# Varying a nanobody against a Sphingomonadales flagellin

The target is a flagellin from Sphingomonadales, or possibly one domain of it: MLMLRQNPHDAYRKVQVNARILGSDHKDLVAICFEQVVSEVGRAIRANETGDTTNRSEALTRAIAAITALEMGLDRSNPVAGALEQLYGAARETILGCVVSFNTEAMSEVRSDFAEIGAALTAAN

The starting binder is a nanobody: QVQLQESGGGLVQAGGSLRLSCAASGNPLDLLLMGWYRQAPGKEREFVAAILGSRGIYYADSVKGRFTISRDNAKNTVYLQMNSLKPEDTAVYYCASGVSDYWGQGTQVTVSS

A model of the two together, with the target as the first chain:
């Protein structure tokens, strides 16, 4: 019931603070969040392989926080915003499902998709 | 630099089909993040379908099961196959690239009852 609860404003605020600490502007927040999803999903997969339920839970929580930040920062003027919204929602459902029953194949797809899409979104920068 | 040209619009009876094409020129990476939107008179532009990356295909709920988006990388073209058309599908349809943040000029689709 209470697991993986995170205030959406807190998640977004944490990403903004991290971007400013790294010297990044708002323009880089999307890239940072995509990289965070890739990194934390990868960490969750590795933790699951070794039975490390503490690190697995932490990675799932951080991946959800990054997804939440992406949802809150969605630029509706972006030509693919509607598809991005669906991507984020589907990823959230997959990650939340892993709290109950871990699905390595689905998580590997999330990782691969976010890596590819994140790179394409920032290629013109 | 980037040019997106839609074609395939027209007048069709309800229940009919049309296939829209969006030819991209200039940057081949545009095909990685391509979407279709539509705008009916007096309404806001709404998402229809998109391809994100090599396997991500997404649809608005209103068109799922009736519309199919596809891509032909050799022709630098994205397609929208529209089946079981309804009068509510009447709109100007736009293709757009999330890579270059560029929109086509649009093609009119009119579905008569």
């Amino acid at each position: 019931m209470l697991m993986l609860r995170q205030n959406p404003h807190d998640a977004y605020r944490k990403v903004q603070v991290n971007a400013r600490i790294l010297g990044s502007d708002h323009k880089d927040l999307v890239a940072i969040c995509f990289e965070q999803v890739v990194s934390e999903v990868g960490r969750a997969i590795r933790a699951n392989e070794t039975g490390d339920t503490t690190n697995r839970s932490e990675a799932l929580t951080r991946a959800i926080a990054a997804i939440t930040a992406l949802e809150m920062g969605l630029d509706r003027s972006n030509p693919v915003a509607g598809a991005l919204e669906q991507l984020y929602g589907a990823a959230r459902e997959t990650i939340l499902g892993c709290v109950v029953s871990f699905n390595t194949e689905a998580m590997s797809e999330v990782r691969s998709d976010f890596a590819e899409i994140g790179a394409a979104l920032t290629a013109a920068n | 630099q980037v040019q997106l040209q839609e074609s395939g619009g027209g007048l069709v009876q309800a229940g009919g089909s049309l296939r829209l094409s969006c030819a991209a020129s200039g940057n081949p990476l545009d095909l990685l993040l391509m979407g279709w939107y539509r705008q009916a008179p007096g309404k806001e532009r709404e998402f229809v379908a998109a391809i994100l990356g090599s396997r991500g295909i997404y649809y608005a709920d209103s068109v799922k099961g009736r519309f199919t988006i596809s891509r032909d990388n050799a022709k630098n073209t994205v397609y929208l196959q529209m089946n079981s058309l309804k009068p509510e599908d009447t709109a100007v349809y736009y293709c757009a690239s999330g890579v270059s943040d560029y929109w086509g000029q649009g093609t009119q689709v009119t579905v008569s009852s």

The site combines helical surface with a target loop containing Asn78, Pro79 and Val80. The helices offer nonpolar residues such as Ala83, Leu84, Leu87, Ile117, Ala120 and Leu121, along with polar Gln86 and acidic Asp113 and Glu116. The nanobody meets them with its three binding loops (CDR1, CDR2 and CDR3) and part of its framework.

All structures here are computed, and every verdict on binding is a prediction from the modeled interface, not a measurement. Each variant is compared with the parent sequence, meaning the best design so far. Numbering runs sequentially along each chain and follows no antibody scheme.

1. What do Leu33→Val and Asp101→Asn do together? In the nanobody, CDR1's Leu33 rests on the target's Ala120 and Leu121, and CDR3's Asp101 on its Pro79. The variant is predicted to bind more tightly and becomes the parent sequence. Val33 touches the target's Val80 and Leu121, while Asn101 and the backbone of nanobody Gly98 both gain hydrogen bonds to its Asn78. A better hold on that loop may help, though neither substitution can take sole credit.

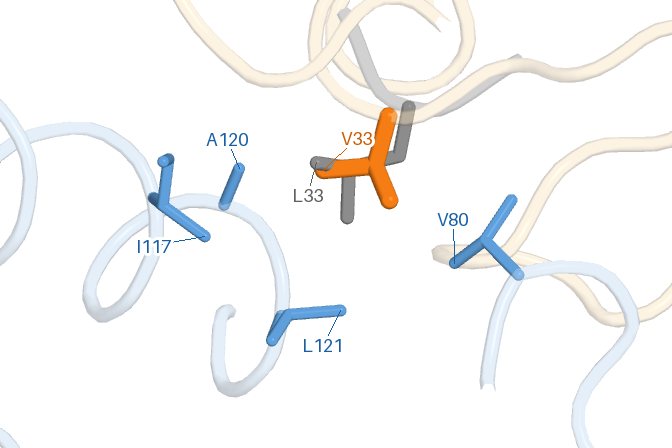
Leu33→Val near Val80, Ile117, Ala120 and Leu121, with the old side chain gray, the new one orange and target residues blue. These views use one predicted model apiece and draw its polar contacts as dashes; the text counts only contacts that most of the models share.

2. How about Val33→Ile with Gly98→Phe? Val33 lies against the target's Val80 and Leu121, and Gly98 in CDR3 bonds to its Asn78 through the backbone. Predicted binding is far weaker, and no reliable bound arrangement emerges. Both substitutions add bulk, so crowding is plausible, but this pair cannot show where.

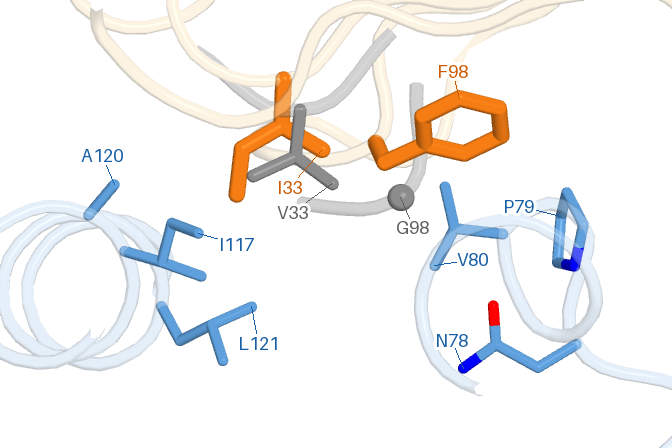
Val33→Ile and Gly98→Phe near the target's Asn78, Pro79, Val80 and Leu121.

3. Does Ser54→Lys suit an acidic neighbor? Ser54 in CDR2 hydrogen-bonds to the target's Glu116 through both backbone and side chain. The substitution is predicted to diminish binding. Lysine keeps the backbone bond and lies against Glu116 but forms no salt bridge, apparently giving up the serine's side-chain bond for little return.

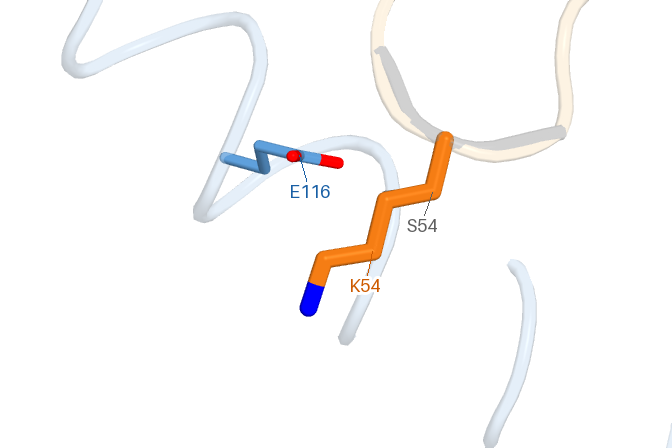
Ser54→Lys beside the target's Glu116.

4. What follows from Tyr58→Arg and Asn101→Asp? CDR2's Tyr58 covers the target's Ala83 and Gln86, while Asn101 bonds to its Asn78 and touches Pro79. This variant is predicted to bind more weakly. Arg58 gains a hydrogen bond to Gln86 but leaves Ala83, and Asp101 loses the Asn78 bond. Either loss could be responsible.

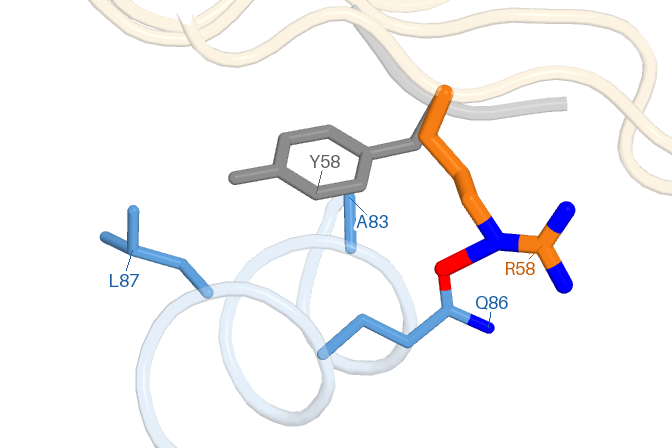
Tyr58→Arg with the target's Ala83, Gln86 and Leu87.

5. How does Leu52→Phe fare? Leu52 in CDR2 nestles among the target's Val80, Ala83, Leu84, Leu87 and Ile117. Predicted binding is much weaker. Phenylalanine reaches the same residues, but the nanobody's Val33 loses the target's Val80, and its Tyr58 loses Ala83. The rigid ring may fit this nonpolar hollow poorly and push its neighbors away.

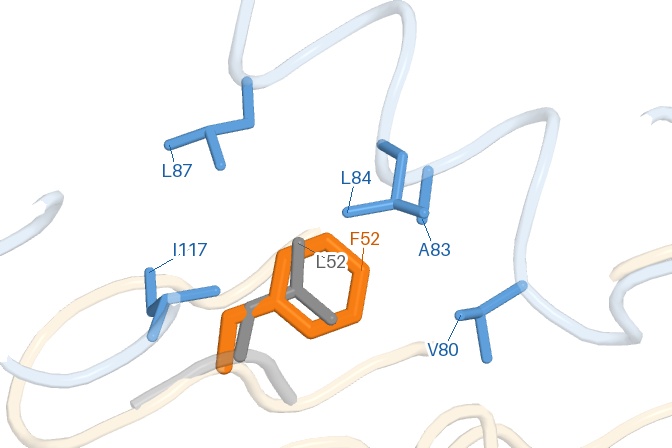
Leu52→Phe among the target's Val80, Ala83, Leu84, Leu87 and Ile117.

6. What does Ala96→Glu bring? Ala96 in CDR3 sits against the target's Pro79. The substitution is predicted to diminish binding sharply. Glu96 still touches Pro79, but the nanobody's Gly98 and Asn101 both lose their bonds to the target's Asn78. The long, charged side chain probably disturbs how the two loops meet, and contacts gained elsewhere do not compensate.

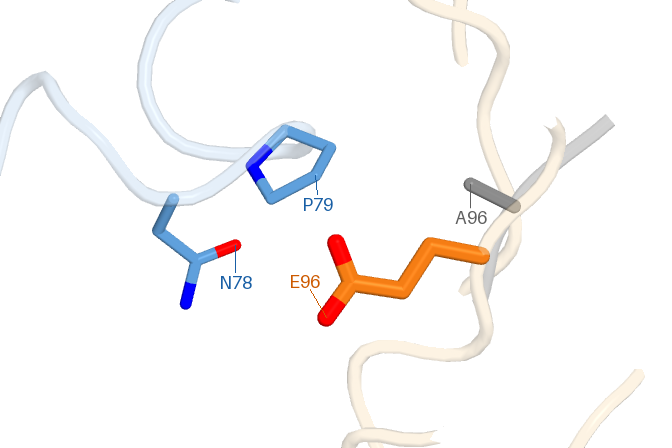
Ala96→Glu beside the target's Asn78 and Pro79.

7. Do Leu32→Ile and Leu52→Trp change the picture? CDR1's Leu32 touches the target's Glu116 and Ala120, and Leu52 fills the hollow around its Leu84 and Ile117. The variant is predicted to bind far more weakly, with no convincing placement on the target. Given the phenylalanine result, the still larger tryptophan is the likelier cause, although Ile32 may contribute.

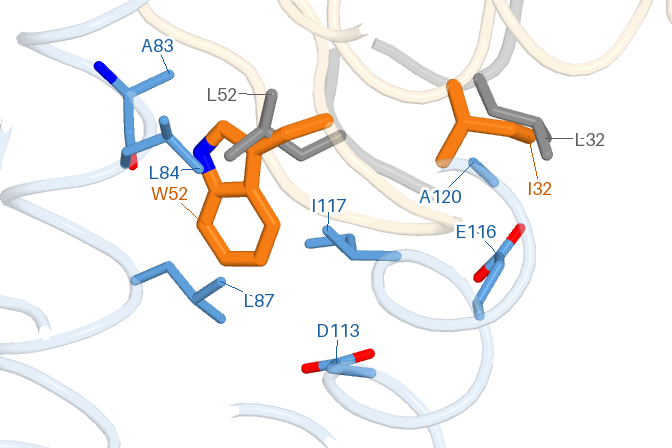
Leu52→Trp and Leu32→Ile near the target's Leu84, Leu87, Glu116, Ile117 and Ala120.

8. What about Ala96→Asp with Asn101→Ser? Both original residues touch the target's Pro79, and Asn101 also bonds to its Asn78. Predicted binding is about the same, so the parent sequence stays. Asp96 remains on Pro79, while Ser101 makes no lasting contact. In the nanobody framework, Tyr37 loses its bond to Pro79 and Trp103 its contact there, but Phe47 gains the target's Gly82 and Ala83. These shifts may cancel out. Glutamate's length may have mattered more than its charge, though the second substitution clouds that comparison.

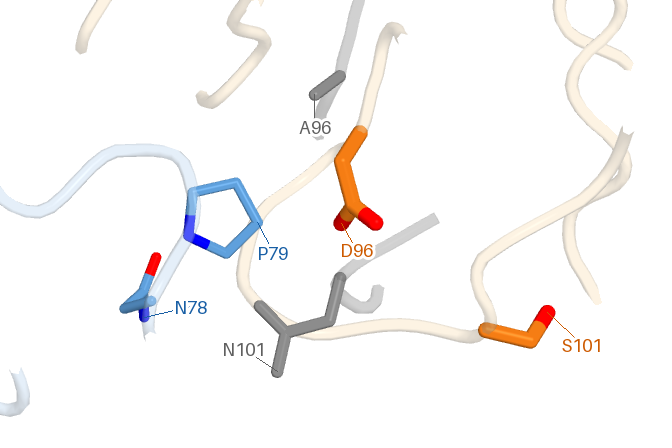
Ala96→Asp and Asn101→Ser beside the target's Asn78 and Pro79.

9. What is the effect of Tyr58→Asp? The tyrosine ring lies over the target's Ala83 and Gln86. With aspartate, the nanobody is predicted to bind more weakly. The short, charged side chain only grazes those residues, suggesting that the ring's broad coverage is useful.

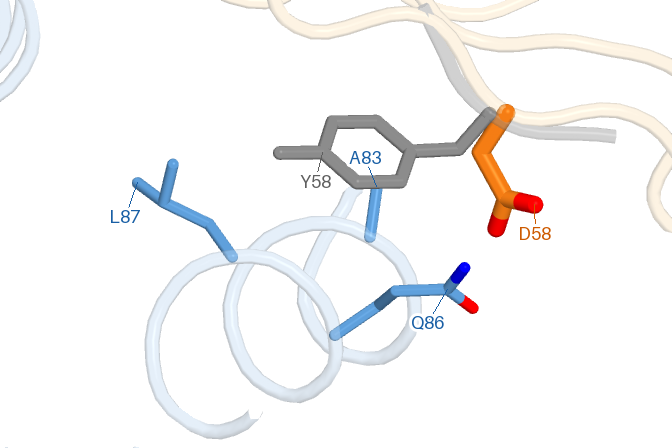
Tyr58→Asp with the target's Ala83, Gln86 and Leu87.

10. Does Leu52→Ile, a swap between isomers, matter? Leu52 contacts the target's Val80, Ala83, Leu84, Leu87 and Ile117. Predicted binding is weaker. Isoleucine, which branches nearer the backbone, no longer reaches Val80 or Leu87. The hollow seems to select for shape as well as size.

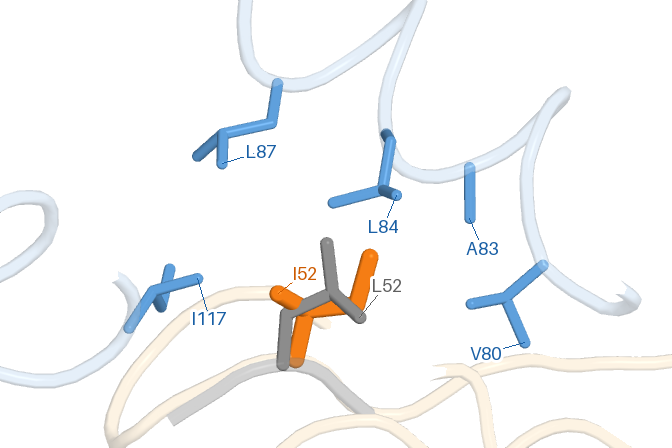
Leu52→Ile among the target's Val80, Ala83, Leu84, Leu87 and Ile117.

11. What does Gly98→Phe do alone? The glycine's backbone hydrogen-bonds to the target's Asn78. The substitution is predicted to diminish binding severely, leaving no trustworthy model of the complex. It is therefore enough to account for variant 2, and the effect of Ile33 remains unknown.

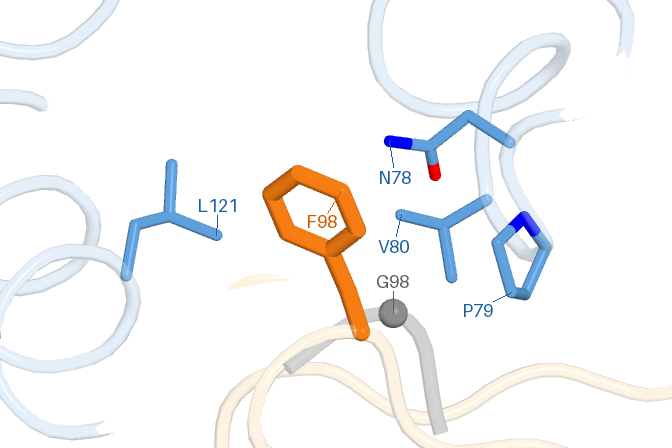
Gly98→Phe near the target's Asn78, Pro79, Val80 and Leu121.

12. What happens with Gly56→Arg? This CDR2 glycine has no consistent contact with the target. The substitution is predicted to boost binding and joins the parent sequence. Arg56 lies along the target's Leu87 and forms a salt bridge with its Asp113, which the nanobody's Arg55 now also presses against. Arginine likely suits the spot because its stem covers nonpolar surface while its charged tip reaches the acid.

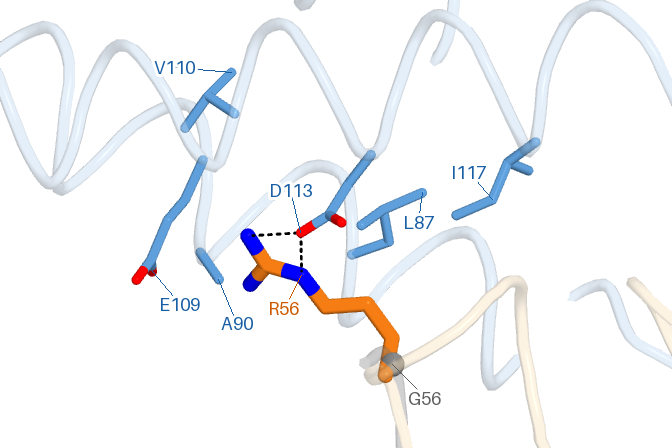
Gly56→Arg near the target's Leu87, Glu109, Val110 and Asp113.

13. How does Gly98→Ile compare? In the new parent sequence, Gly98 is still the CDR3 residue whose backbone faces the target's Asn78. Predicted binding is far weaker, and the nanobody again finds no dependable position. There may be no room for a bulky side chain, or the loop may need a backbone shape that glycine adopts most easily.

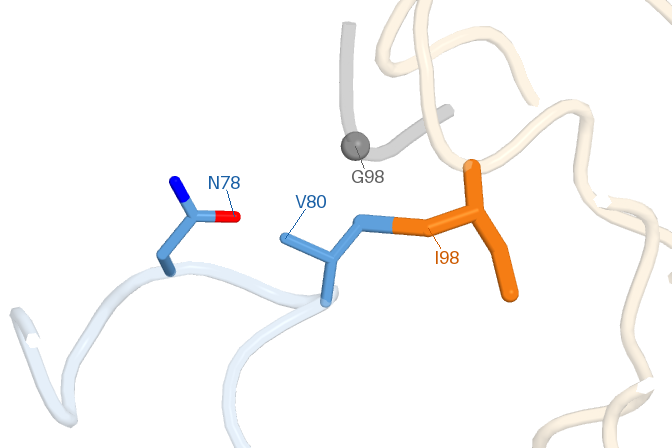
Gly98→Ile near the target's Asn78 and Val80.

14. What comes of Ser54→Tyr with Tyr58→Phe? Ser54 hydrogen-bonds to the target's Glu116, and Tyr58 covers its Ala83 and Gln86. Predicted binding is essentially unchanged, and the parent sequence is kept. Tyr54 retains the backbone bond and leans on Glu116, while Phe58 touches Gln86 and Leu87. Serine's side-chain bond thus seems dispensable in this combination, though one substitution could be offsetting the other.

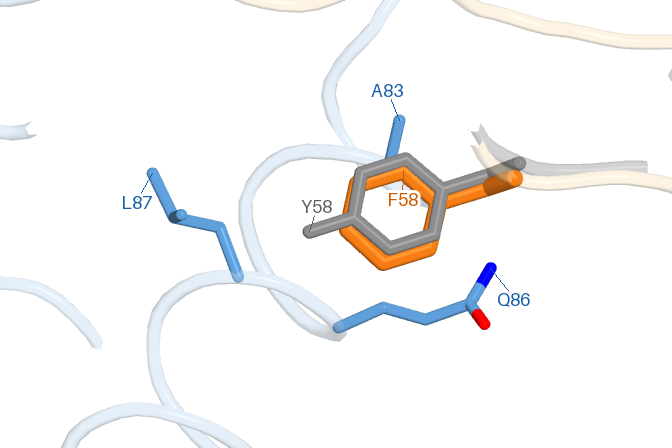
Tyr58→Phe with the target's Ala83, Gln86 and Leu87.

15. Where do Val33→Arg and Arg55→Leu lead? Val33 touches the target's Val80 and Leu121, and CDR2's Arg55 forms a salt bridge with its Asp113. The variant is predicted to bind much more weakly. It docks differently, with Arg33 bonding to the target's Gln86 and Leu55 on its Ala90, Ala91, Glu109 and Val110. Putting a charge on a nonpolar patch or removing the salt bridge could each have unseated it.

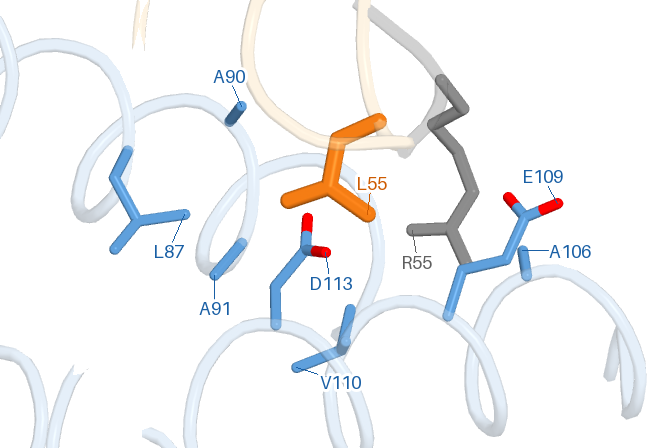
Arg55→Leu, with the old binder laid onto the new pose, near the target's Ala90, Ala91, Glu109, Val110 and Asp113.

16. What do Leu29→Ser and Val99→Ser offer? CDR1's Leu29 touches the target's Ala120, and CDR3's Val99 its Ala120 and Leu121. Predicted binding is stronger, and both serines enter the parent sequence. Ser29 stays on Ala120, while Ser99 hydrogen-bonds to that residue's backbone. Small polar residues may suit this helix end, where backbone groups tend to be available, but their separate effects are unknown.

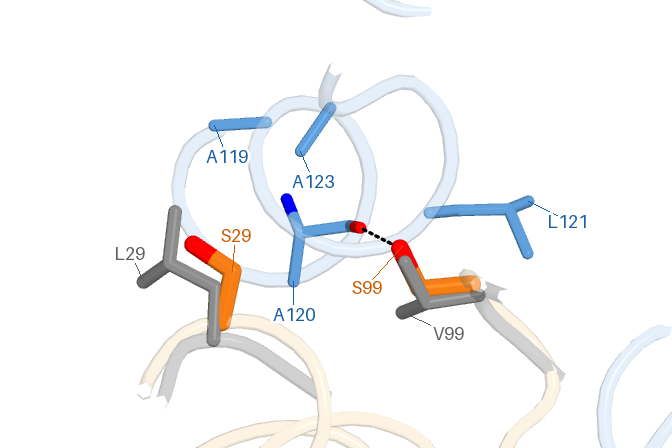
Val99→Ser and Leu29→Ser near the target's Ala119, Ala120, Leu121 and Ala123.

17. What does Arg56→Leu do? Arg56 rests on the target's Leu87 and pairs with its Asp113. The variant is predicted to bind more weakly and is set aside. Leucine touches Asp113 but loses both the salt bridge and Leu87, and the nanobody's Ser99 loses its bond to the target's Ala120. Arginine's reach and charge both appear useful.

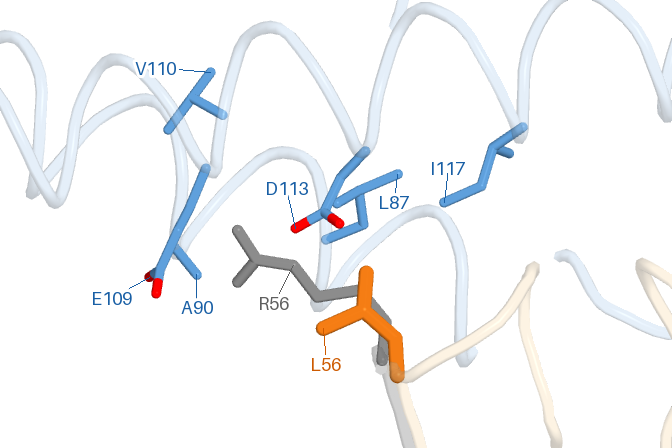
Arg56→Leu near the target's Leu87, Glu109, Val110 and Asp113.

The best design is variant 16, carrying Leu29→Ser, Leu33→Val, Gly56→Arg, Val99→Ser and Asp101→Asn. It is predicted to bind far more tightly than the starting nanobody, and its interface is modeled with confidence.

Its sequence is: QVQLQESGGGLVQAGGSLRLSCAASGNPSDLLVMGWYRQAPGKEREFVAAILGSRRIYYADSVKGRFTISRDNAKNTVYLQMNSLKPEDTAVYYCASGSSNYWGQGTQVTVSS

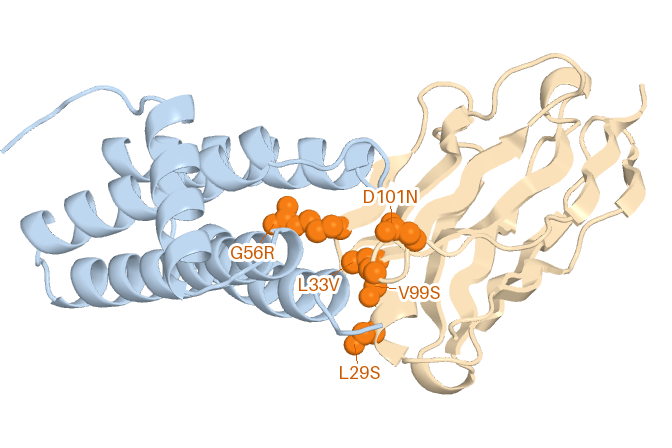
The final complex, with the target pale blue, the binder pale orange and side chains that differ from the start shown as orange spheres.

So what does this flagellin want from a binder? The predictions favor leucine at nanobody position 52, in the target's nonpolar hollow, with an aromatic ring at 58 over Gln86. They favor positive charge facing the acidic helix: in the final model, the nanobody's Arg55 and Arg56 both pair with the target's Asp113, and Arg55 also reaches Glu109. Nearby, nanobody Ser54 bonds to the target's Glu116.

At the target's Asn78 and Pro79, the predictions favor a close fit, with the nanobody's Gly98 and Asn101 supplying hydrogen bonds and its Tyr37, Ala96 and Trp103 surrounding the proline. Around the target's Ala120 and Leu121, they favor the compact nanobody residues Ser29, Val33 and Ser99, though each arrived as part of a pair.

In the nanobody, the predictions argue against bulky side chains at 98, aromatics or isoleucine at 52, glutamate at 96, lysine at 54, aspartate at 58, and trading the arginine at 56 for leucine.